# Mutations in an antibody Fv against NADH-quinone oxidoreductase subunit F

The target was NADH-quinone oxidoreductase subunit F from Bacillota, possibly a single domain of it: MIAIEVCVGSSCFLRGAEAVIRILQELVERHGVKAEVTLRGSFCMESCTQGVTIRIGPHLHRGVFPEQVPALFAREVLSELAGGGGEGGR

The starting heavy (HC) and light (LC) chains, each numbered sequentially, were: VH: EVQLQESGPGLAKPSQTLSLTCSVTGSSITSDFWNWIRKFPGNKLEYMGYISGDGSTLYNPSLKSQISITRDTSKNHYYLQLNSVTTEDTATYYCARLESTSTNFDVWGTGTTVTVSS VL: DIVLTQSPASLPVSLGQRATISCRASKSVSILYLNFLHWYQQKPGQPPKPLIYLGSKLQSGVPARFSGSGSGTDFTLNIHPVEEEDAATYYCQHSYNDRMTFGGGTKLEIK

Backbone model:
Amino acid sequence: MIAIEVCVGSSCFLRGAEAVIRILQELVERHGVKAEVTLRGSFCMESCTQGVTIRIGPHLHRGVFPEQVPALFAREVLSELAGGGGEGGR
Amino acid sequence: EVQLQESGPGLAKPSQTLSLTCSVTGSSITSDFWNWIRKFPGNKLEYMGYISGDGSTLYNPSLKSQISITRDTSKNHYYLQLNSVTTEDTATYYCARLESTSTNFDVWGTGTTVTVSS
Amino acid sequence: DIVLTQSPASLPVSLGQRATISCRASKSVSILYLNFLHWYQQKPGQPPKPLIYLGSKLQSGVPARFSGSGSGTDFTLNIHPVEEEDAATYYCQHSYNDRMTFGGGTKLEIK
């Protein structure tokens, strides 16, 4: 289970958090990983200056723009789900 | 304590440029979002736009050809300029803060009323 | 743009009774179970005062007799019991996107 948190405070929301959330929802559905991923909004503790702040598992990603989300999802979510169990199971 | 106070001319003539000032104390305008909102005589509220702590602006598209929001960080003031006003711009004008980590307008100025009449 | 329609426009109520004010949005203002819908109180000669944020959360210093509920497109502000100081106009407002709008207002009158 991987938790994805998207900052929804004014600094992030006015800079595109809605679009980031919509793309993440589409990717979770398209890849059929609803049982493996939780997606939620969170109020940012920091002022975002560019892009959107996202937490994926333990990792914080600042400055995320909507067009970057598919690659980030593939790297941080899909790669982890595909390889995580195999590495530990050997 | 954060306080906002509007000031302006009270009266303007059609086709003139309306200029208002919001004086901010207790917080730096170099953070958060600094907004203009107006209330028409029928008690309808209209969001006009903001200037952010980094100086970026956003305007209500219905006002885009008229509105400019600027600031002076050394005075901790921000400004509304509304070009080519008509009697439809008669309203009470408010400045208001929207914190970066929040989502609603938590602090408002007392308002300044501007009447536009020929 | 998201249109917020408040009802009723005018609400006469007796002291101690319950006042119920509705706000309906033309599109959902909720995402990830967060409701980007807020309530303000405005008395004559004063600026709007925040009451409820995110649909149901009480702003600091606001009495517990104020409450908010709803999600998606339908939201309600409740005041119970109504007191004399509650005579005011109440507005809903959304921050779901950068096209923030207000409802038309509801004037609460004490009988």

All structures, and every verdict on whether a mutation strengthened, weakened or maintained binding, came from computation rather than experiment.

## CDR-L1 and CDR-H3

Round 1 introduced LC L32→H, and the variant was expected to be a far weaker binder. In CDR-L1, the leucine had rested against target I21, L39 and R40. A polar ring may suit this largely hydrophobic patch poorly, but the variant could not be placed reliably, so its contacts were unknown.

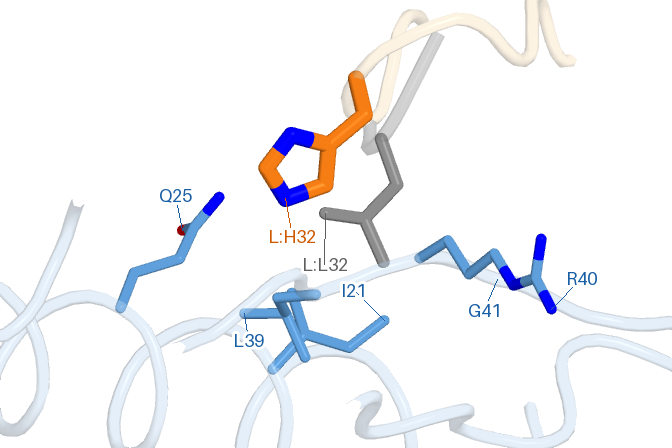
LC L32→H is overlaid on the parent's pose near target I21, L39 and R40, with the old side chain gray, the new one orange and target residues blue. Dashes in these pictures mark polar contacts in a single prediction; the discussion ignores those that don't recur across predictions.

In round 2, HC S100→G left predicted binding about the same and was not kept. Glycine preserved this CDR-H3 position's backbone hydrogen bonds with target S10 and S11. The bond to target S47 disappeared, as did one from HC E99 to target S10, suggesting that neither was essential.

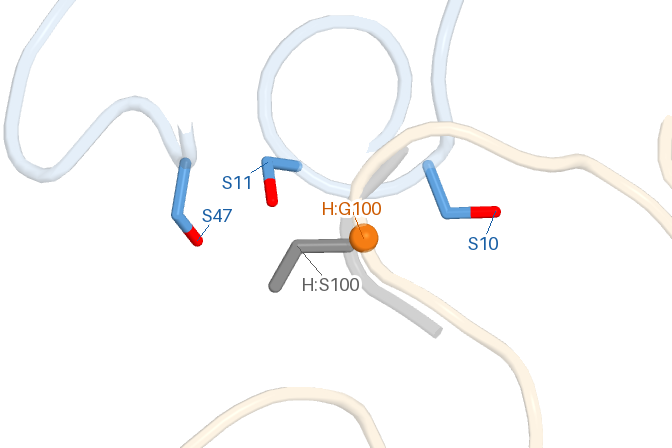
HC S100→G is shown with target S10, S11 and S47.

Round 3 combined HC T101→S and T103→P with LC L32→F and L34→F, giving what was expected to be a weaker binder. Both phenylalanines retained the leucines' contacts. In CDR-H3, however, positions 101 and 103 lost their packing on target C44 and F43, respectively, and backbone bonding to target S11 and S10 diminished. Disturbance of that loop was a plausible cause, although no mutation was isolated.

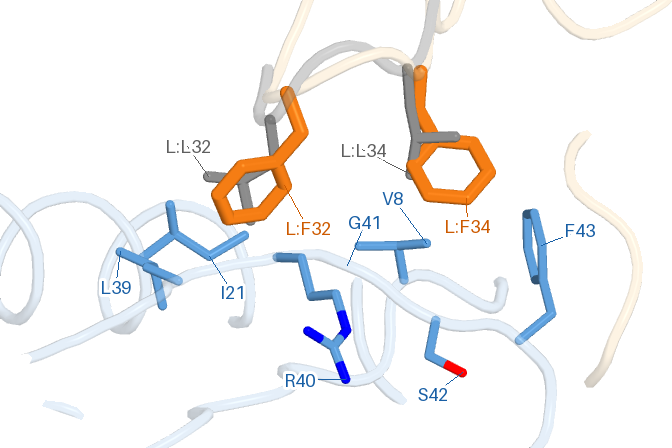
LC L32→F and L34→F are shown with target V8, I21, L39, G41 and F43.

With HC F33→I, HC S100→E and LC Y96→F, the round 4 variant was expected to be a stronger binder and became the parent sequence. HC E100 kept the backbone pairing with target S10 and S11 and added packing on S11. HC I33, in CDR-H1, still met target S10 and L14 but not S11. LC F96, in CDR-L3, stayed against target E18 without tyrosine's hydrogen bonds to E18 and R22. The longer side chain at HC 100 may have helped, but the contributions could not be separated.

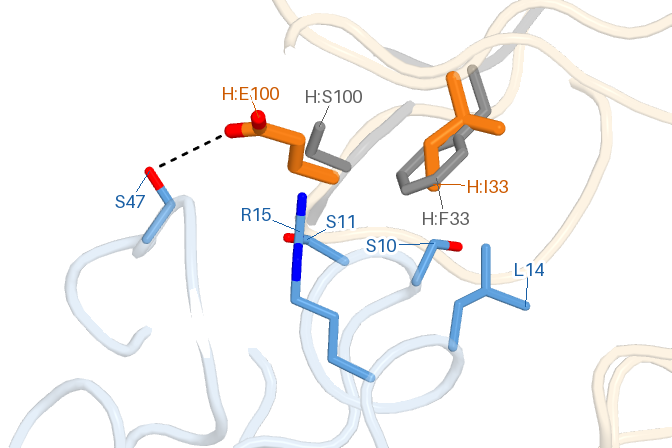
HC S100→E and F33→I are shown with target S10, S11, L14 and S47.

## The light chain beside target V8 and F13

A weaker binder was expected from LC F36→W in round 5. The CDR-L1 phenylalanine had contacted target V8, F13 and F43, whereas tryptophan reached only V8 and F13. Its larger ring may have fitted this space less well.

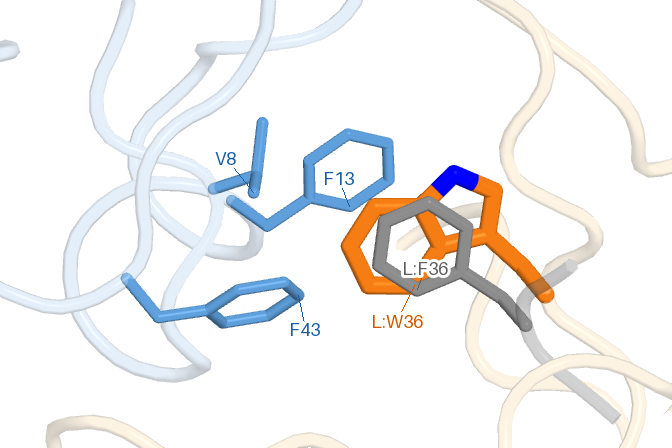
LC F36→W is shown with target V8, F13 and F43.

Round 6 tested LC F36→R, which was expected to give a stronger binder and was carried forward. Arginine also lacked the target F43 contact, but it lay against F13 and hydrogen-bonded to the V8 backbone. A flexible chain with a donor at its tip can both cover a ring and satisfy a carbonyl, which probably explained the gain. Elsewhere, HC I33 gained packing on target S11 and LC L34 on target V8, while HC E100 lost its bond to target S47.

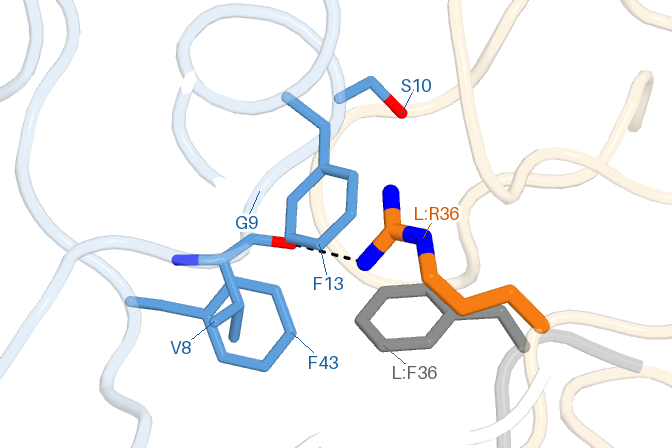
LC F36→R is shown with target V8, F13 and F43.

## Around target S10, L14 and F43

In round 7, HC Y50→W, HC E100→Y and LC N97→R together were expected to make a weaker binder. HC W50, in CDR-H2, remained on target L14, and LC R97 formed a salt bridge with target E18. HC Y100 reached target F43 and C44 but gave up the glutamate's hydrogen bonds to S11. That loss may have outweighed the new contacts.

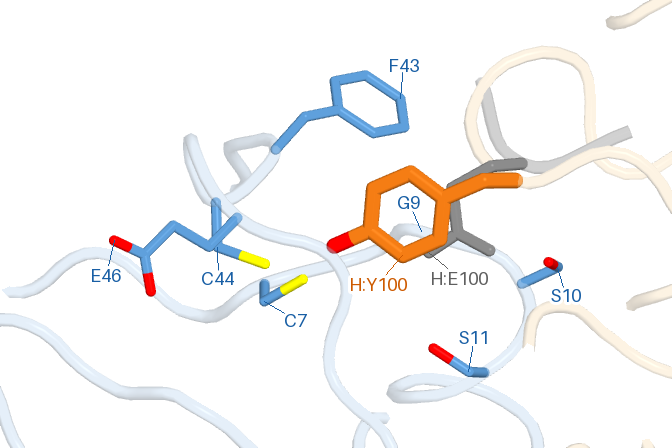
HC E100→Y is shown with target G9, S10, S11, F43 and C44.

Round 8 brought HC I33→A, HC Y50→P, LC L34→F and LC N97→R. The result was expected to be a stronger binder and replaced the parent sequence. LC F34 spanned target V8, G41 and F43, where leucine had by then met only V8. HC P50 retained contact with target L14, HC A33 largely withdrew from the interface, and LC R97 only grazed target E18. Broader aromatic packing was a plausible benefit, though L34→F had also been part of the round 3 variant and was never tested alone.

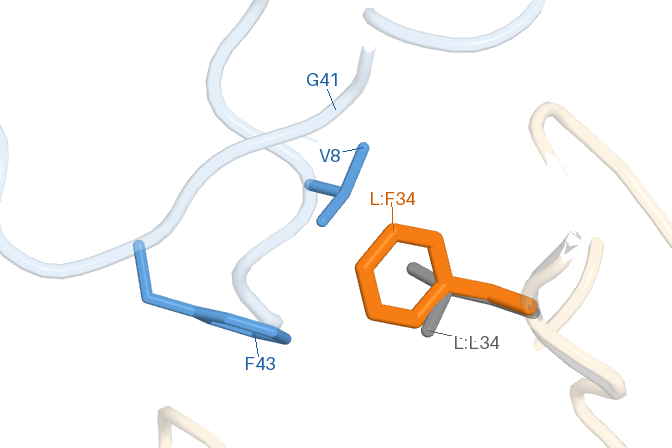
LC L34→F is shown with target V8, G41 and F43.

## The light chain near the target helix

Predicted binding was essentially unchanged by LC R97→T in round 9, and arginine was retained. Threonine made no lasting contact, so the arginine's marginal approach to target E18 apparently contributed little.

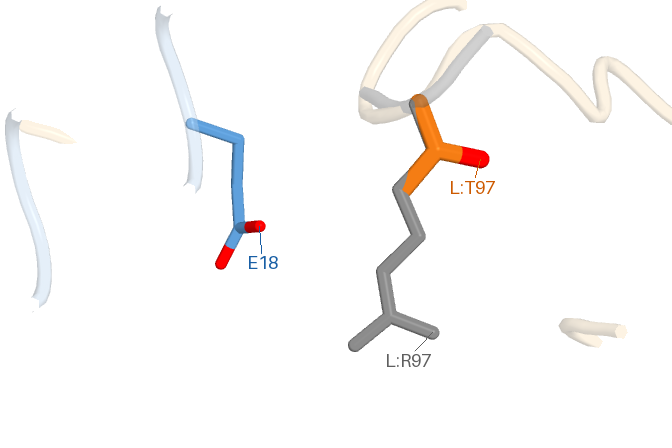
LC R97→T is shown with target E18.

The round 10 variant, LC Y33→E, was expected to be a comparable binder and was not adopted. Neither residue engaged the target consistently, which probably explained why the added charge was tolerated.

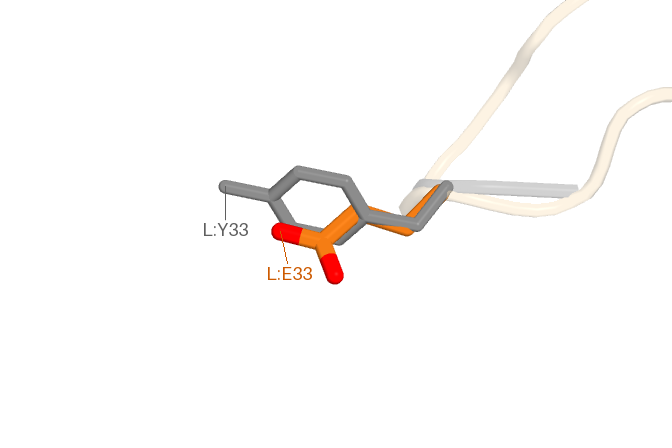
LC Y33→E is shown with no target residue close enough to draw.

In round 11, LC I31→L was expected to yield a weaker binder. Leucine maintained the contacts with target E18 and I21 but lost F13. Because the two side chains are isomers, the position of the branch appeared to matter for the fit.

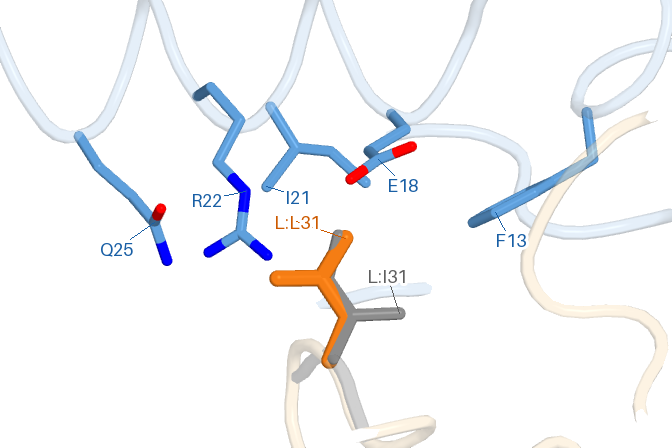
LC I31→L is shown with target F13, E18 and I21.

## Both chains around target F13 and L14

Round 12 joined HC L98→Q to LC I31→A, L32→F and S95→E, and a far weaker binder was expected. No dependable model of the complex emerged. In the parent sequence, HC L98 had covered target S10 and L14, and LC I31 had met target F13, E18 and I21. Making one polar and shortening the other may have removed hydrophobic support, although the added bulk at LC 32 or charge at LC 95 could also have contributed.

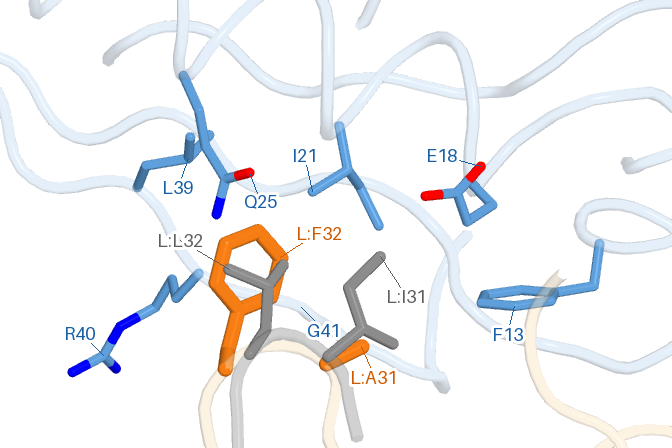
LC L32→F and I31→A are shown with target F13, E18, I21 and L39.

HC A33→F, HC D54→N and LC R97→H made up round 13, whose variant was expected to be a much weaker binder. HC F33 packed against target S11 and L14, HC N54 hydrogen-bonded to the target T49 backbone, and LC H97 brushed target F13. HC P50, however, lost target L14, and the CDR-H3 hydrogen bonds rearranged. The restored ring may have crowded its neighbours, but the contacts did not clearly explain so large a decline.

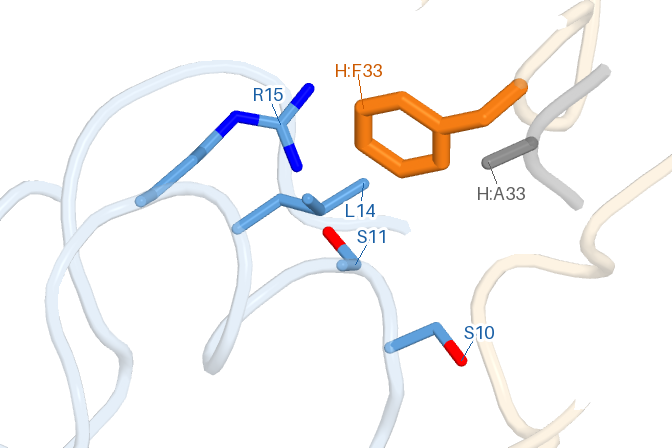
HC A33→F is shown with target S10, S11, L14 and R15.

Round 14 combined HC L98→Q with LC I31→V, F34→L and F96→W, and was expected to produce a far weaker binder. HC Q98 lost target L14, LC V31 lost target E18 and I21, and LC L34 lost target V8 and G41. LC W96 added contact with target F13, apparently too little to offset the thinner packing elsewhere.

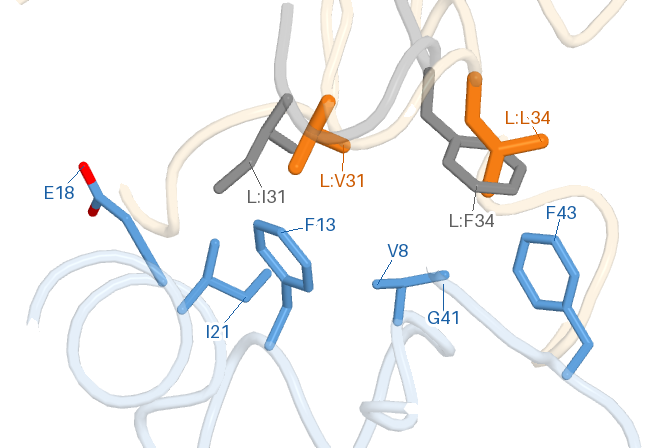
LC I31→V and F34→L are shown with target V8, F13, I21 and F43.

After LC S95→T in round 15, the Fv was expected to bind about as well as before, and the parent sequence stood. Both residues only skimmed target F13, so the extra methyl group seemed to add little.

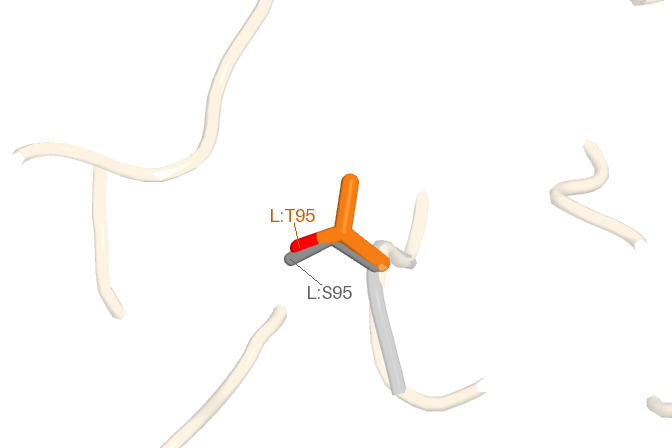
LC S95→T is shown with no target residue near enough to include.

## The interface as a whole

The best design came from round 8 and incorporated the gains of rounds 4 and 6. It carried HC A33, P50 and E100 with LC F34, R36, F96 and R97, and was expected to be a far stronger binder than the starting Fv.

Its sequence was: VH: EVQLQESGPGLAKPSQTLSLTCSVTGSSITSDAWNWIRKFPGNKLEYMGPISGDGSTLYNPSLKSQISITRDTSKNHYYLQLNSVTTEDTATYYCARLEETSTNFDVWGTGTTVTVSS VL: DIVLTQSPASLPVSLGQRATISCRASKSVSILYFNRLHWYQQKPGQPPKPLIYLGSKLQSGVPARFSGSGSGTDFTLNIHPVEEEDAATYYCQHSFRDRMTFGGGTKLEIK

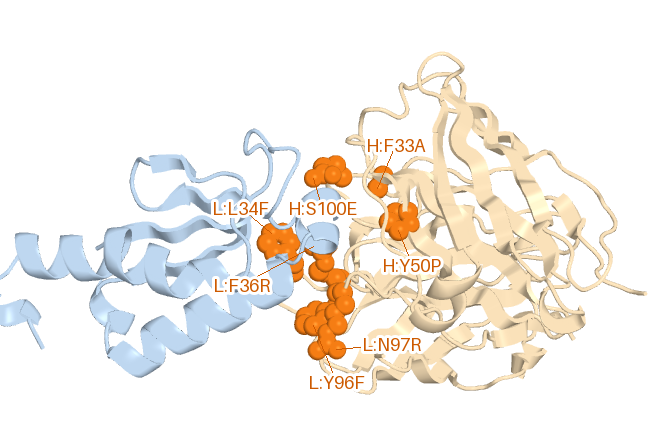
The final complex is shown with the target pale blue, the binder pale orange and side chains that differ from the start as orange spheres.

The predictions favored hydrophobic CDR-L1 packing combined with hydrogen bonds to the target's V8–S11 stretch. Single mutations gave the clearest preferences: isoleucine over leucine at LC 31 against target F13, leucine over histidine at LC 32 against target I21 and L39, and arginine over an aromatic ring at LC 36, within reach of the target V8 backbone.

Combined mutations more tentatively supported phenylalanine at LC 34, leucine at HC 98, glutamate at HC 100 and a small residue at HC 33 alongside HC P50. LC 33, 95 and 97 tolerated the single substitutions tried. The predictions disfavored combinations that shortened the packing residues at LC 31 and 34, made HC 98 polar, or disturbed the CDR-H3 bonds to target S10 and S11, even when new contacts formed elsewhere.